# Fitting a minibinder to a Death-on-curing family protein

A phenylalanine sits on a helix of the target, a Death-on-curing family protein from Campylobacterales. With nearby isoleucine and methionine side chains, it forms a hydrophobic patch bordered by charged residues.

Target sequence: MKYIELSEAIAIHEKIIEKTGGLSGYNETQIGYLASALEHIKNDDYYPTITDKITHLIFSCVKFHPFADGNKRTSIFLGMHFLDLDGKYNDKFAEVMEDIVVGVADDSITKDDLNQILQNFIDKNISNK

Starting minibinder, 63 residues: MDDNLSPNFRALLELFELAAKEYRRTGGRFTADDLVRKFRDKMRSLGFKDLTAVANFVIRFLQ

This is the structural model for those sequences.
Amino acid sequence: MKYIELSEAIAIHEKIIEKTGGLSGYNETQIGYLASALEHIKNDDYYPTITDKITHLIFSCVKFHPFADGNKRTSIFLGMHFLDLDGKYNDKFAEVMEDIVVGVADDSITKDDLNQILQNFIDKNISNK
Amino acid sequence: MDDNLSPNFRALLELFELAAKEYRRTGGRFTADDLVRKFRDKMRSLGFKDLTAVANFVIRFLQ
């Protein structure tokens, strides 16, 4: 399985800000939490499936606010990029996830909820392909 | 630099650039339906299949 490194995550964020506006850059303290999340998802004992891995990645990016702006949107693109590298990209992912990441940010969607939502999305889109 | 970005991410960035230009030109009156109508062939050439879903995301992102 191919993984996203911190430098790639930062590059993704920079491209998003470049196209959409907002403040570039990252919080020096909180970027360490994103770096840790990117390393931890490599451990199949704790994150055995792509669903588990992108759940942790998206949740961490939303909750730890590693970037100056666009953390919710960056989390969607990180998840999407990871799915695409694993051959599981679907055109509906970003649209579906817009309200979901808002719910993660305001605590209405738990990490377990996010995991189930992502699993259902991935299973449904693979089956409907 | 861009070579470590996934193909679908690169395609979305290109579409965002096109849509942002039109969104600015129209003073924010460029809808998802407008995006599909104007750029259908380009969106298909970029590899998008569900053009409505992609357009909805792109326009909502610009708002």
């Amino acid at each position: 399985m191919k993984y996203i490194e911190l430098s790639e995550a930062i590059a993704i964020h920079e491209k998003i800000i470049e196209k959409t506006g907002g403040l570039s850059g990252y919080n020096e303290t909180q970027i360490g939490y994103l770096a840790s999340a990117l390393e931890h998802i490599k451990n199949d004992d704790y994150y055995p499936t792509i669903t588990d891995k992108i759940t942790h990645l998206i949740f961490s990016c939303v909750k730890f606010h590693p970037f100056a702006d666009g953390n919710k949107r960056t989390s969607i693109f990180l998840g999407m990029h990871f799915l695409d590298l694993d051959g599981k990209y679907n055109d509906k992912f970003a649209e579906v996830m817009e309200d979901i990441v808002v719910g993660v940010a305001d605590d209405s969607i738990t990490k377990d909820d996010l995991n189930q939502i992502l699993q259902n999305f991935i299973d449904k889109n693979i089956s409907n392909k | 630099m861009d070579d470590n970005l996934s193909p679908n991410f690169r395609a979305l960035l290109e579409l965002f650039e096109l849509a942002a230009k039109e969104y600015r030109r129209t003073g924010g009156r460029f809808t998802a339906d407008d995006l599909v109508r104007k750029f259908r062939d380009k969106m298909r050439s970029l590899g998008f299949k569900d053009l409505t879903a992609v357009a909805n995301f792109v326009i909502r992102f610009l708002q």

That phenylalanine is F77, and the binder meets it with helices 1 and 3 while its loops reach the polar surroundings. All structures and binding effects here are computed, with no measurement behind them. Each candidate is compared with the reference, meaning the best design so far, and its substitutions carry forward only if it ranks better.

## 1. L5V

L5V leaves predicted affinity about the same. In the binder's opening loop, the shorter valine rests against target I12 as leucine does, although binder D2 loses its salt bridge to target K15. Either hydrophobic side chain seems adequate, and the starting design remains the reference.

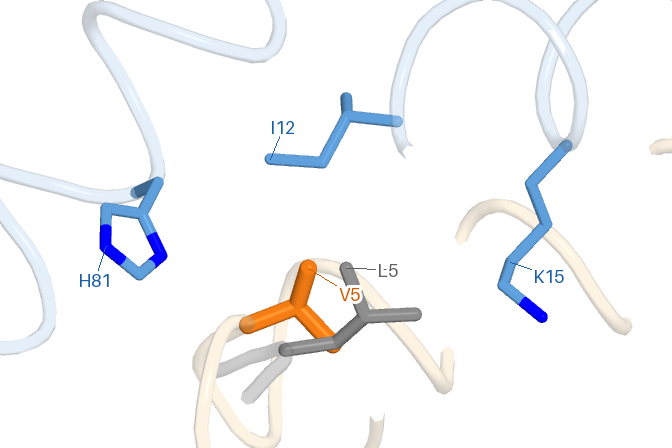
L5V beside target I12, K15 and H81, with the old side chain gray, the new one orange and target residues blue. Only one of the repeated predictions is pictured each time, with dashes for its possible hydrogen bonds; the discussion ignores those that don't recur across predictions.

## 2. A53H

A53H is a poorer predicted binder. The alanine, in helix 3, lies against target K92, while the histidine candidate cannot be placed reliably on the target. A ring may be too bulky for a spot that suits a methyl group.

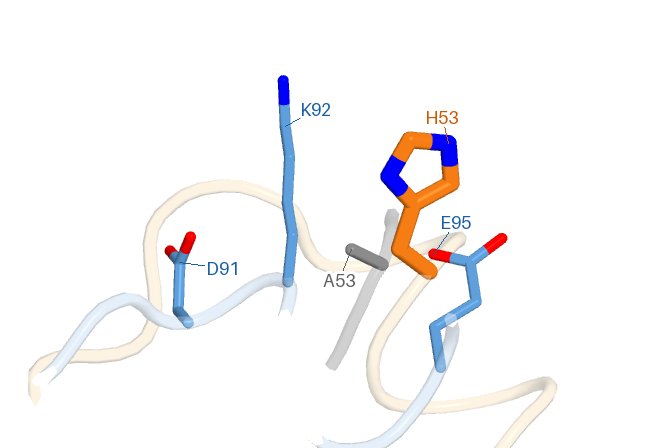
A53H with target D91, K92 and E95.

## 3. D50R

With D50R, predicted affinity falls. This loop aspartate makes a backbone hydrogen bond to target D91 and a salt bridge to target K92. The candidate's binding geometry is uncertain, but arginine would plausibly turn attraction to the lysine into repulsion.

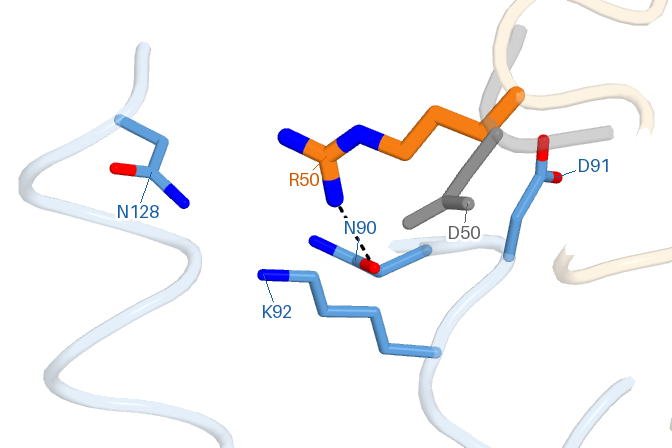
D50R near target N90, D91 and K92.

## 4. P7L+L13Q

P7L+L13Q ranks far worse. Both positions are in helix 1, where P7 only grazes target D84 and L13 lies along target K15 and K19. No dependable arrangement emerges for the candidate. Glutamine may suit the lysines' hydrocarbon stems poorly, but replacing proline could also alter the start of the helix.

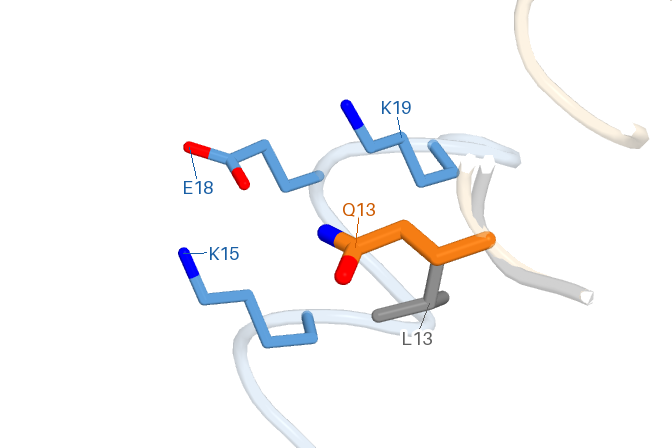
L13Q near target K15, E18 and K19, with the candidate laid onto the reference's pose.

## 5. F57N

F57N is predicted to destabilize the complex severely. From helix 3, the phenylalanine contacts target F77, A94, E95 and E98. With asparagine, the binder finds no convincing position, probably because a small polar amide cannot replace the ring's broad nonpolar surface.

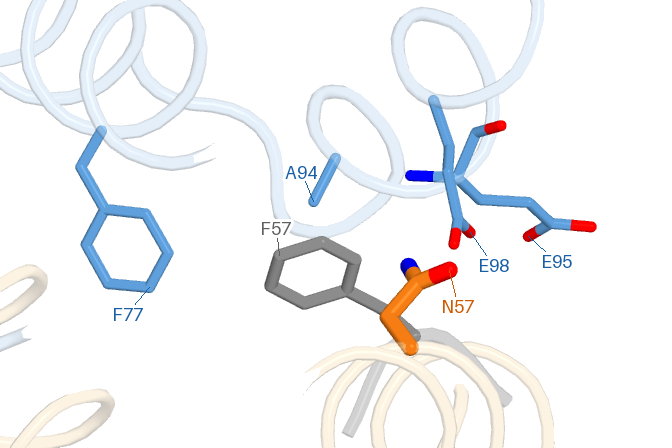
F57N with target F77, A94, E95 and E98.

## 6. F61S

F61S is a better predicted binder. The helix 3 phenylalanine touches target I16, T20, R73 and F77. Serine keeps only the R73 contact, including its backbone hydrogen bond, and adds a side-chain hydrogen bond to that arginine, which may explain the gain.

Elsewhere, binder N4 gains a hydrogen bond to target E8, binder S6 reaches target L85, and binder F16 meets target K19, while binder L13 eases away from K15 and K19. This candidate becomes the reference.

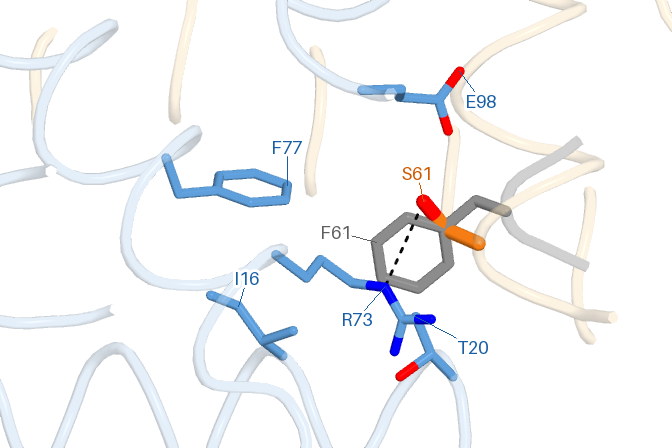
F61S among target I16, T20, R73 and F77.

## 7. N56E

N56E is predicted to bind worse. The helix 3 asparagine hydrogen-bonds to target E95, whereas glutamate makes only glancing contact. Swapping a hydrogen bond donor for a negative charge beside another acid is the likely cost. Binder N4 also loses its bond to target E8.

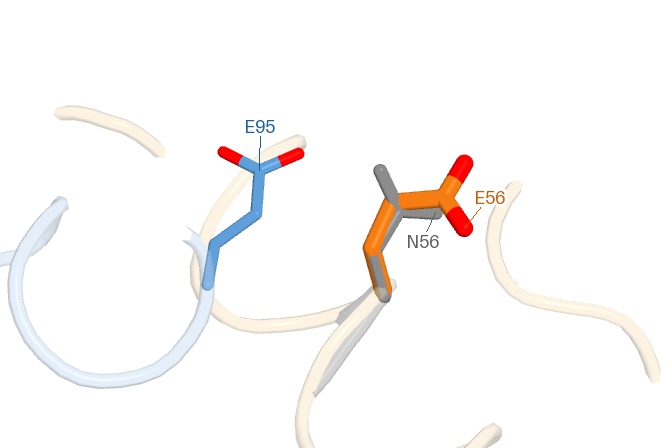
N56E beside target E95.

## 8. F9I+F57I

Predicted affinity falls steeply with F9I+F57I. In the reference, F9 on helix 1 contacts target I12, F77, M80 and H81, and F57 contacts target I76, F77, A94 and E98. The candidate has no trustworthy placement. Hydrophobicity alone seems insufficient, though either substitution could be responsible.

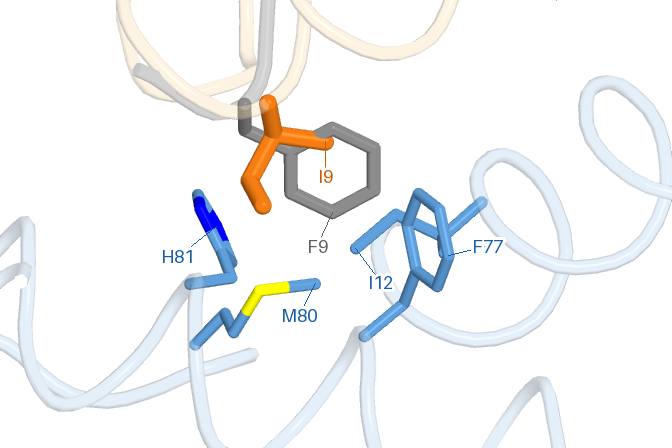
F9I with target I12, F77, M80 and H81.

## 9. L13Q+F48I

L13Q+F48I is a much poorer predicted binder. Binder L13 now only brushes target K15, K19 and F77, and the loop residue F48 leans on target D91. These modest contacts do not explain so large a drop, and the candidate's own are uncertain. Both candidates containing L13Q fare badly, but neither isolates it.

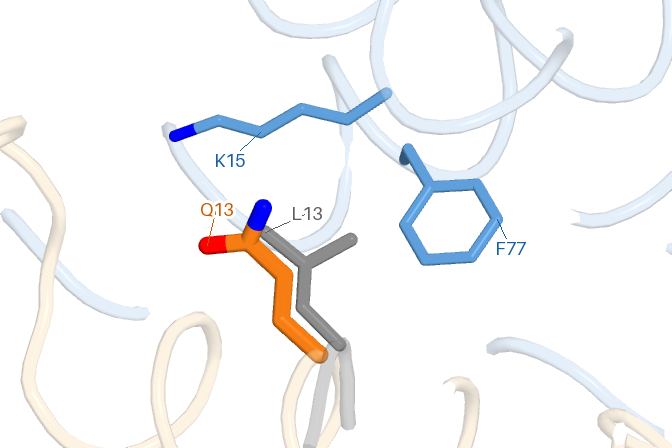
L13Q beside target K15 and F77.

## 10. F48K+D50Q

F48K+D50Q ranks far worse. Both original loop residues touch target D91, and D50 pairs with target K92. The new complex is poorly defined, but neutral glutamine cannot form that salt bridge, and lysine lacks the flat face of phenylalanine. Either loss may contribute.

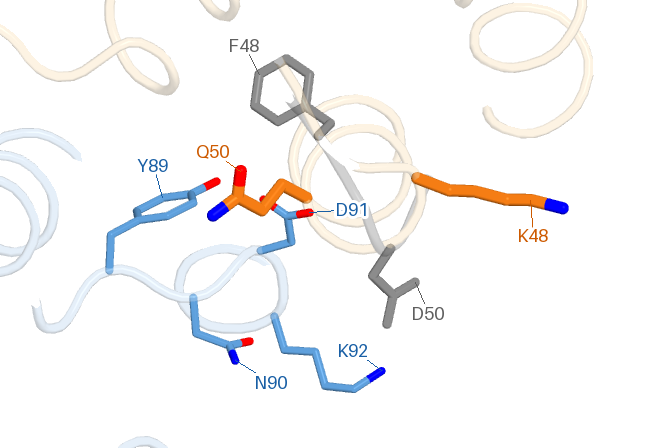
F48K+D50Q near target Y89, N90, D91 and K92, with the candidate laid onto the reference's pose.

## 11. F57R

F57R is predicted to bind far worse. Arginine might seem a natural partner for target E98, but the ring it replaces also covers target I76, F77 and A94, and no reliable binding mode results. As with asparagine, a polar group appears ill suited to this largely nonpolar surface.

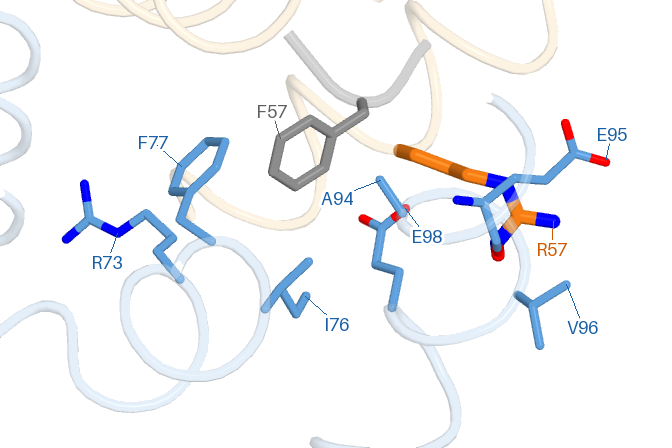
F57R among target R73, I76, F77, A94 and E98.

## 12. N8F+F9S

N8F+F9S is predicted to destabilize the complex greatly. On helix 1, N8 hydrogen-bonds to target D84 and touches target Y89, while F9 sits on the hydrophobic patch. Phenylalanine cannot make the asparagine's side-chain bond, and serine offers little nonpolar surface. Both are plausible costs, though the candidate's geometry is unresolved.

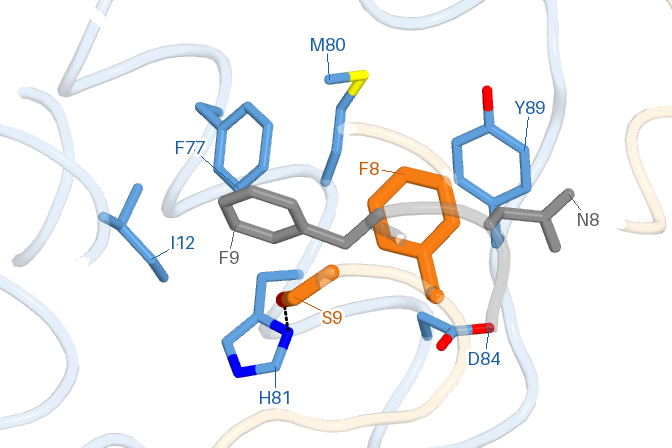
N8F+F9S with target I12, F77, M80, H81, D84 and Y89.

## 13. N4E+F48M

N4E+F48M ranks worse. In the opening loop, N4 hydrogen-bonds to target K2 and E8, whereas glutamate brings a like charge close to E8. Methionine at 48 keeps little of the contact with target D91, and binder L5 slips off target I12. Repulsion and looser packing may both play a part.

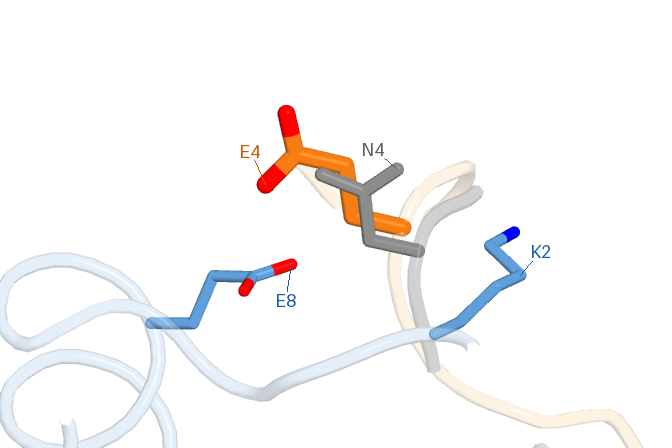
N4E beside target K2 and E8.

## 14. F9Y

With F9Y, predicted affinity falls. Tyrosine stays against target I12 and F77 but gives up M80 and H81. The added hydroxyl may be awkward to accommodate here, and a new backbone hydrogen bond between binder N4 and target H81 apparently does not compensate.

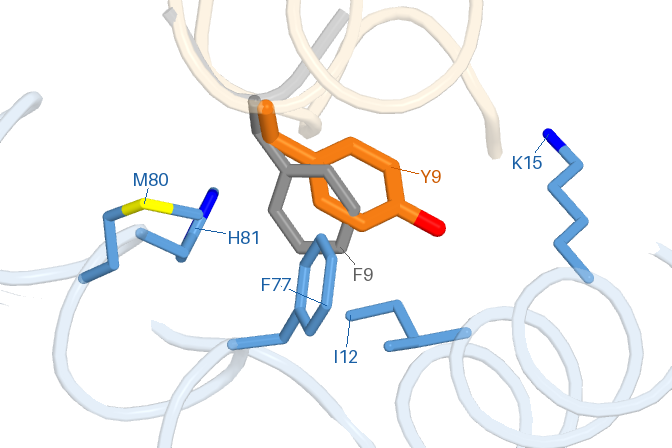
F9Y among target I12, K15, F77, M80 and H81.

## 15. F9V+A53S

F9V+A53S is a far better predicted binder. Valine lets go of target I12 but holds F77, M80 and H81. Serine stays against target K92 and turns alanine's simple contact with target E95 into a hydrogen bond. Binder L13 also settles onto target K15 and F77, and binder D2 gains packing against K15.

A compact residue at 9 may let helix 1 seat better, while serine adds a polar bond without histidine's bulk. Neither can be credited alone, and both enter the new reference.

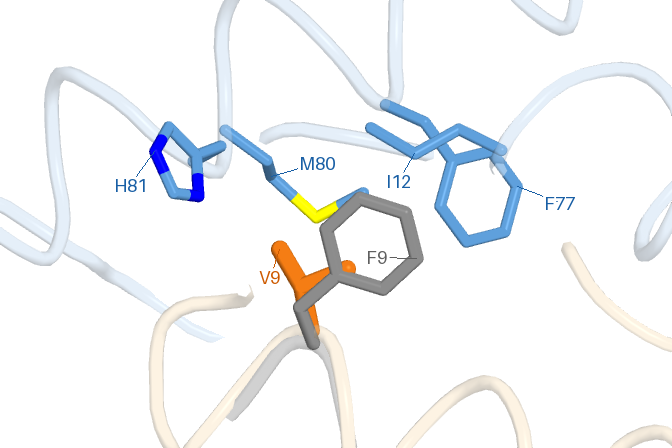
F9V with target I12, F77, M80 and H81.

## 16. L13F

Predicted affinity rises with L13F. The ring keeps leucine's contacts with target K15 and F77 and extends to I12 and I16, so broader coverage of the hydrophobic patch is the likely benefit. Among other shifts, binder F57 reaches target R73, and binder R60 trades a salt bridge with target D99 for one with E95. L13F joins the reference.

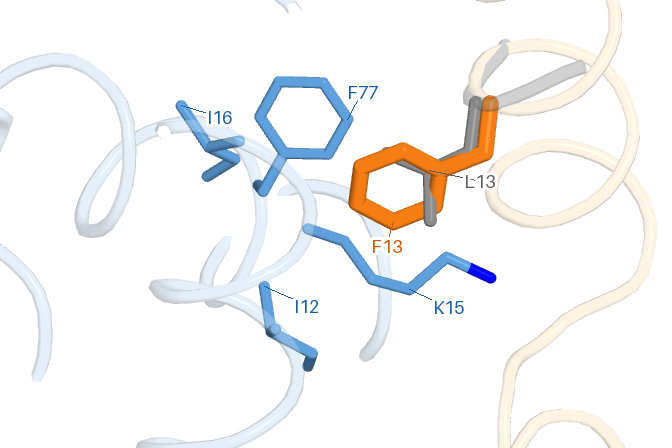
L13F among target I12, K15, I16 and F77.

## 17. S6Q

S6Q is a poorer predicted binder. This serine, just before helix 1, makes a hydrogen bond to target D84 and a backbone hydrogen bond to target H81. Glutamine still touches target H81, D84 and L85 but forms neither bond, suggesting that it is too long for the local geometry.

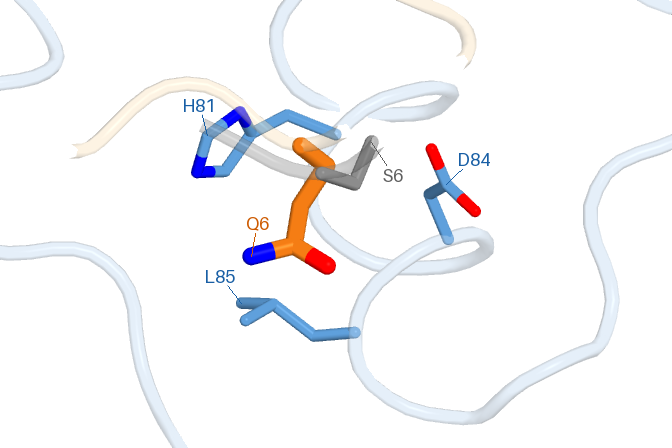
S6Q beside target H81, D84 and L85.

## 18. L12M

L12M ranks about level with the reference. On helix 1, methionine lies against target F77 and M80 just as leucine does. The position seems to accept either medium-sized hydrophobic side chain, and leucine stays.

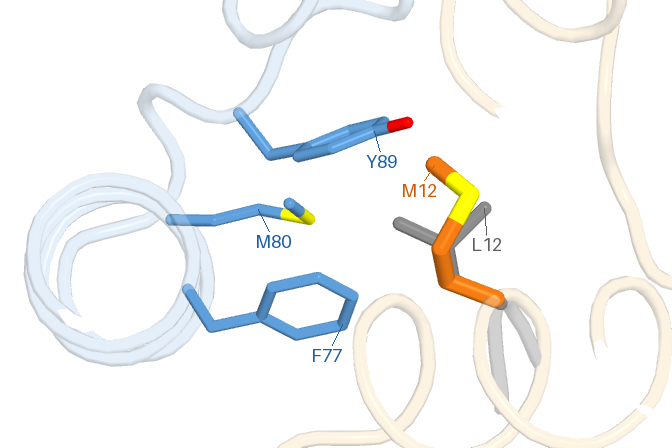
L12M near target F77, M80 and Y89.

## 19. K49R

K49R leaves predicted binding essentially unchanged. This loop position hydrogen-bonds to target D91 through the backbone, and arginine preserves both that bond and the positive charge. The substitution is not carried forward.

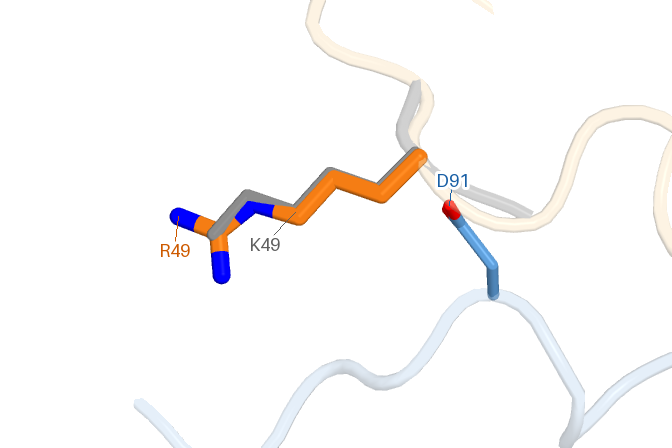
K49R beside target D91.

## What this target wants from a binder

The best design overall carries F9V+L13F+A53S+F61S. It ranks far better than the start, and its interface is predicted with confidence.

Final sequence: MDDNLSPNVRALFELFELAAKEYRRTGGRFTADDLVRKFRDKMRSLGFKDLTSVANFVIRSLQ

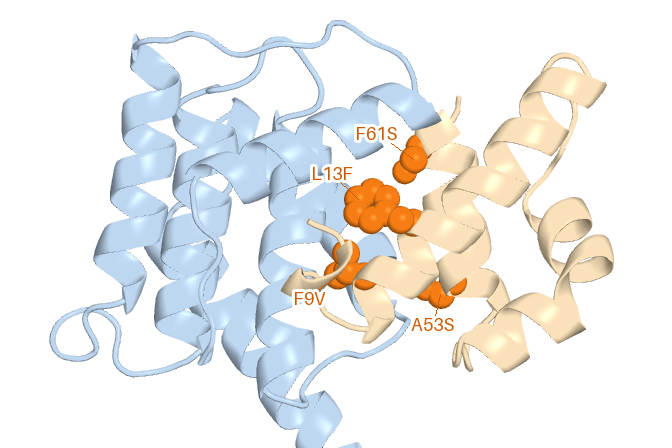
The final complex, with the target pale blue, the binder pale orange and the side chains of F9V+L13F+A53S+F61S as orange spheres.

The predictions favor a well-fitted hydrophobic cluster around target F77: phenylalanines at binder positions 13 and 57, leucine or methionine at 12, and a compact valine at 9, though valine is seen only together with S53.

Around that cluster, they favor short polar side chains matched to their partners. Binder N4 bonds to target E8, binder S6 and N8 to target D84, binder S53 and N56 to target E95, and binder S61 to target R73, where serine outranks phenylalanine. Binder D50 supplies a negative charge for target K92.

They disfavor polar or charged replacements at binder position 57, extra bulk such as glutamine at 6, tyrosine at 9 or histidine at 53, and like charges facing target K92, E95 and probably E8.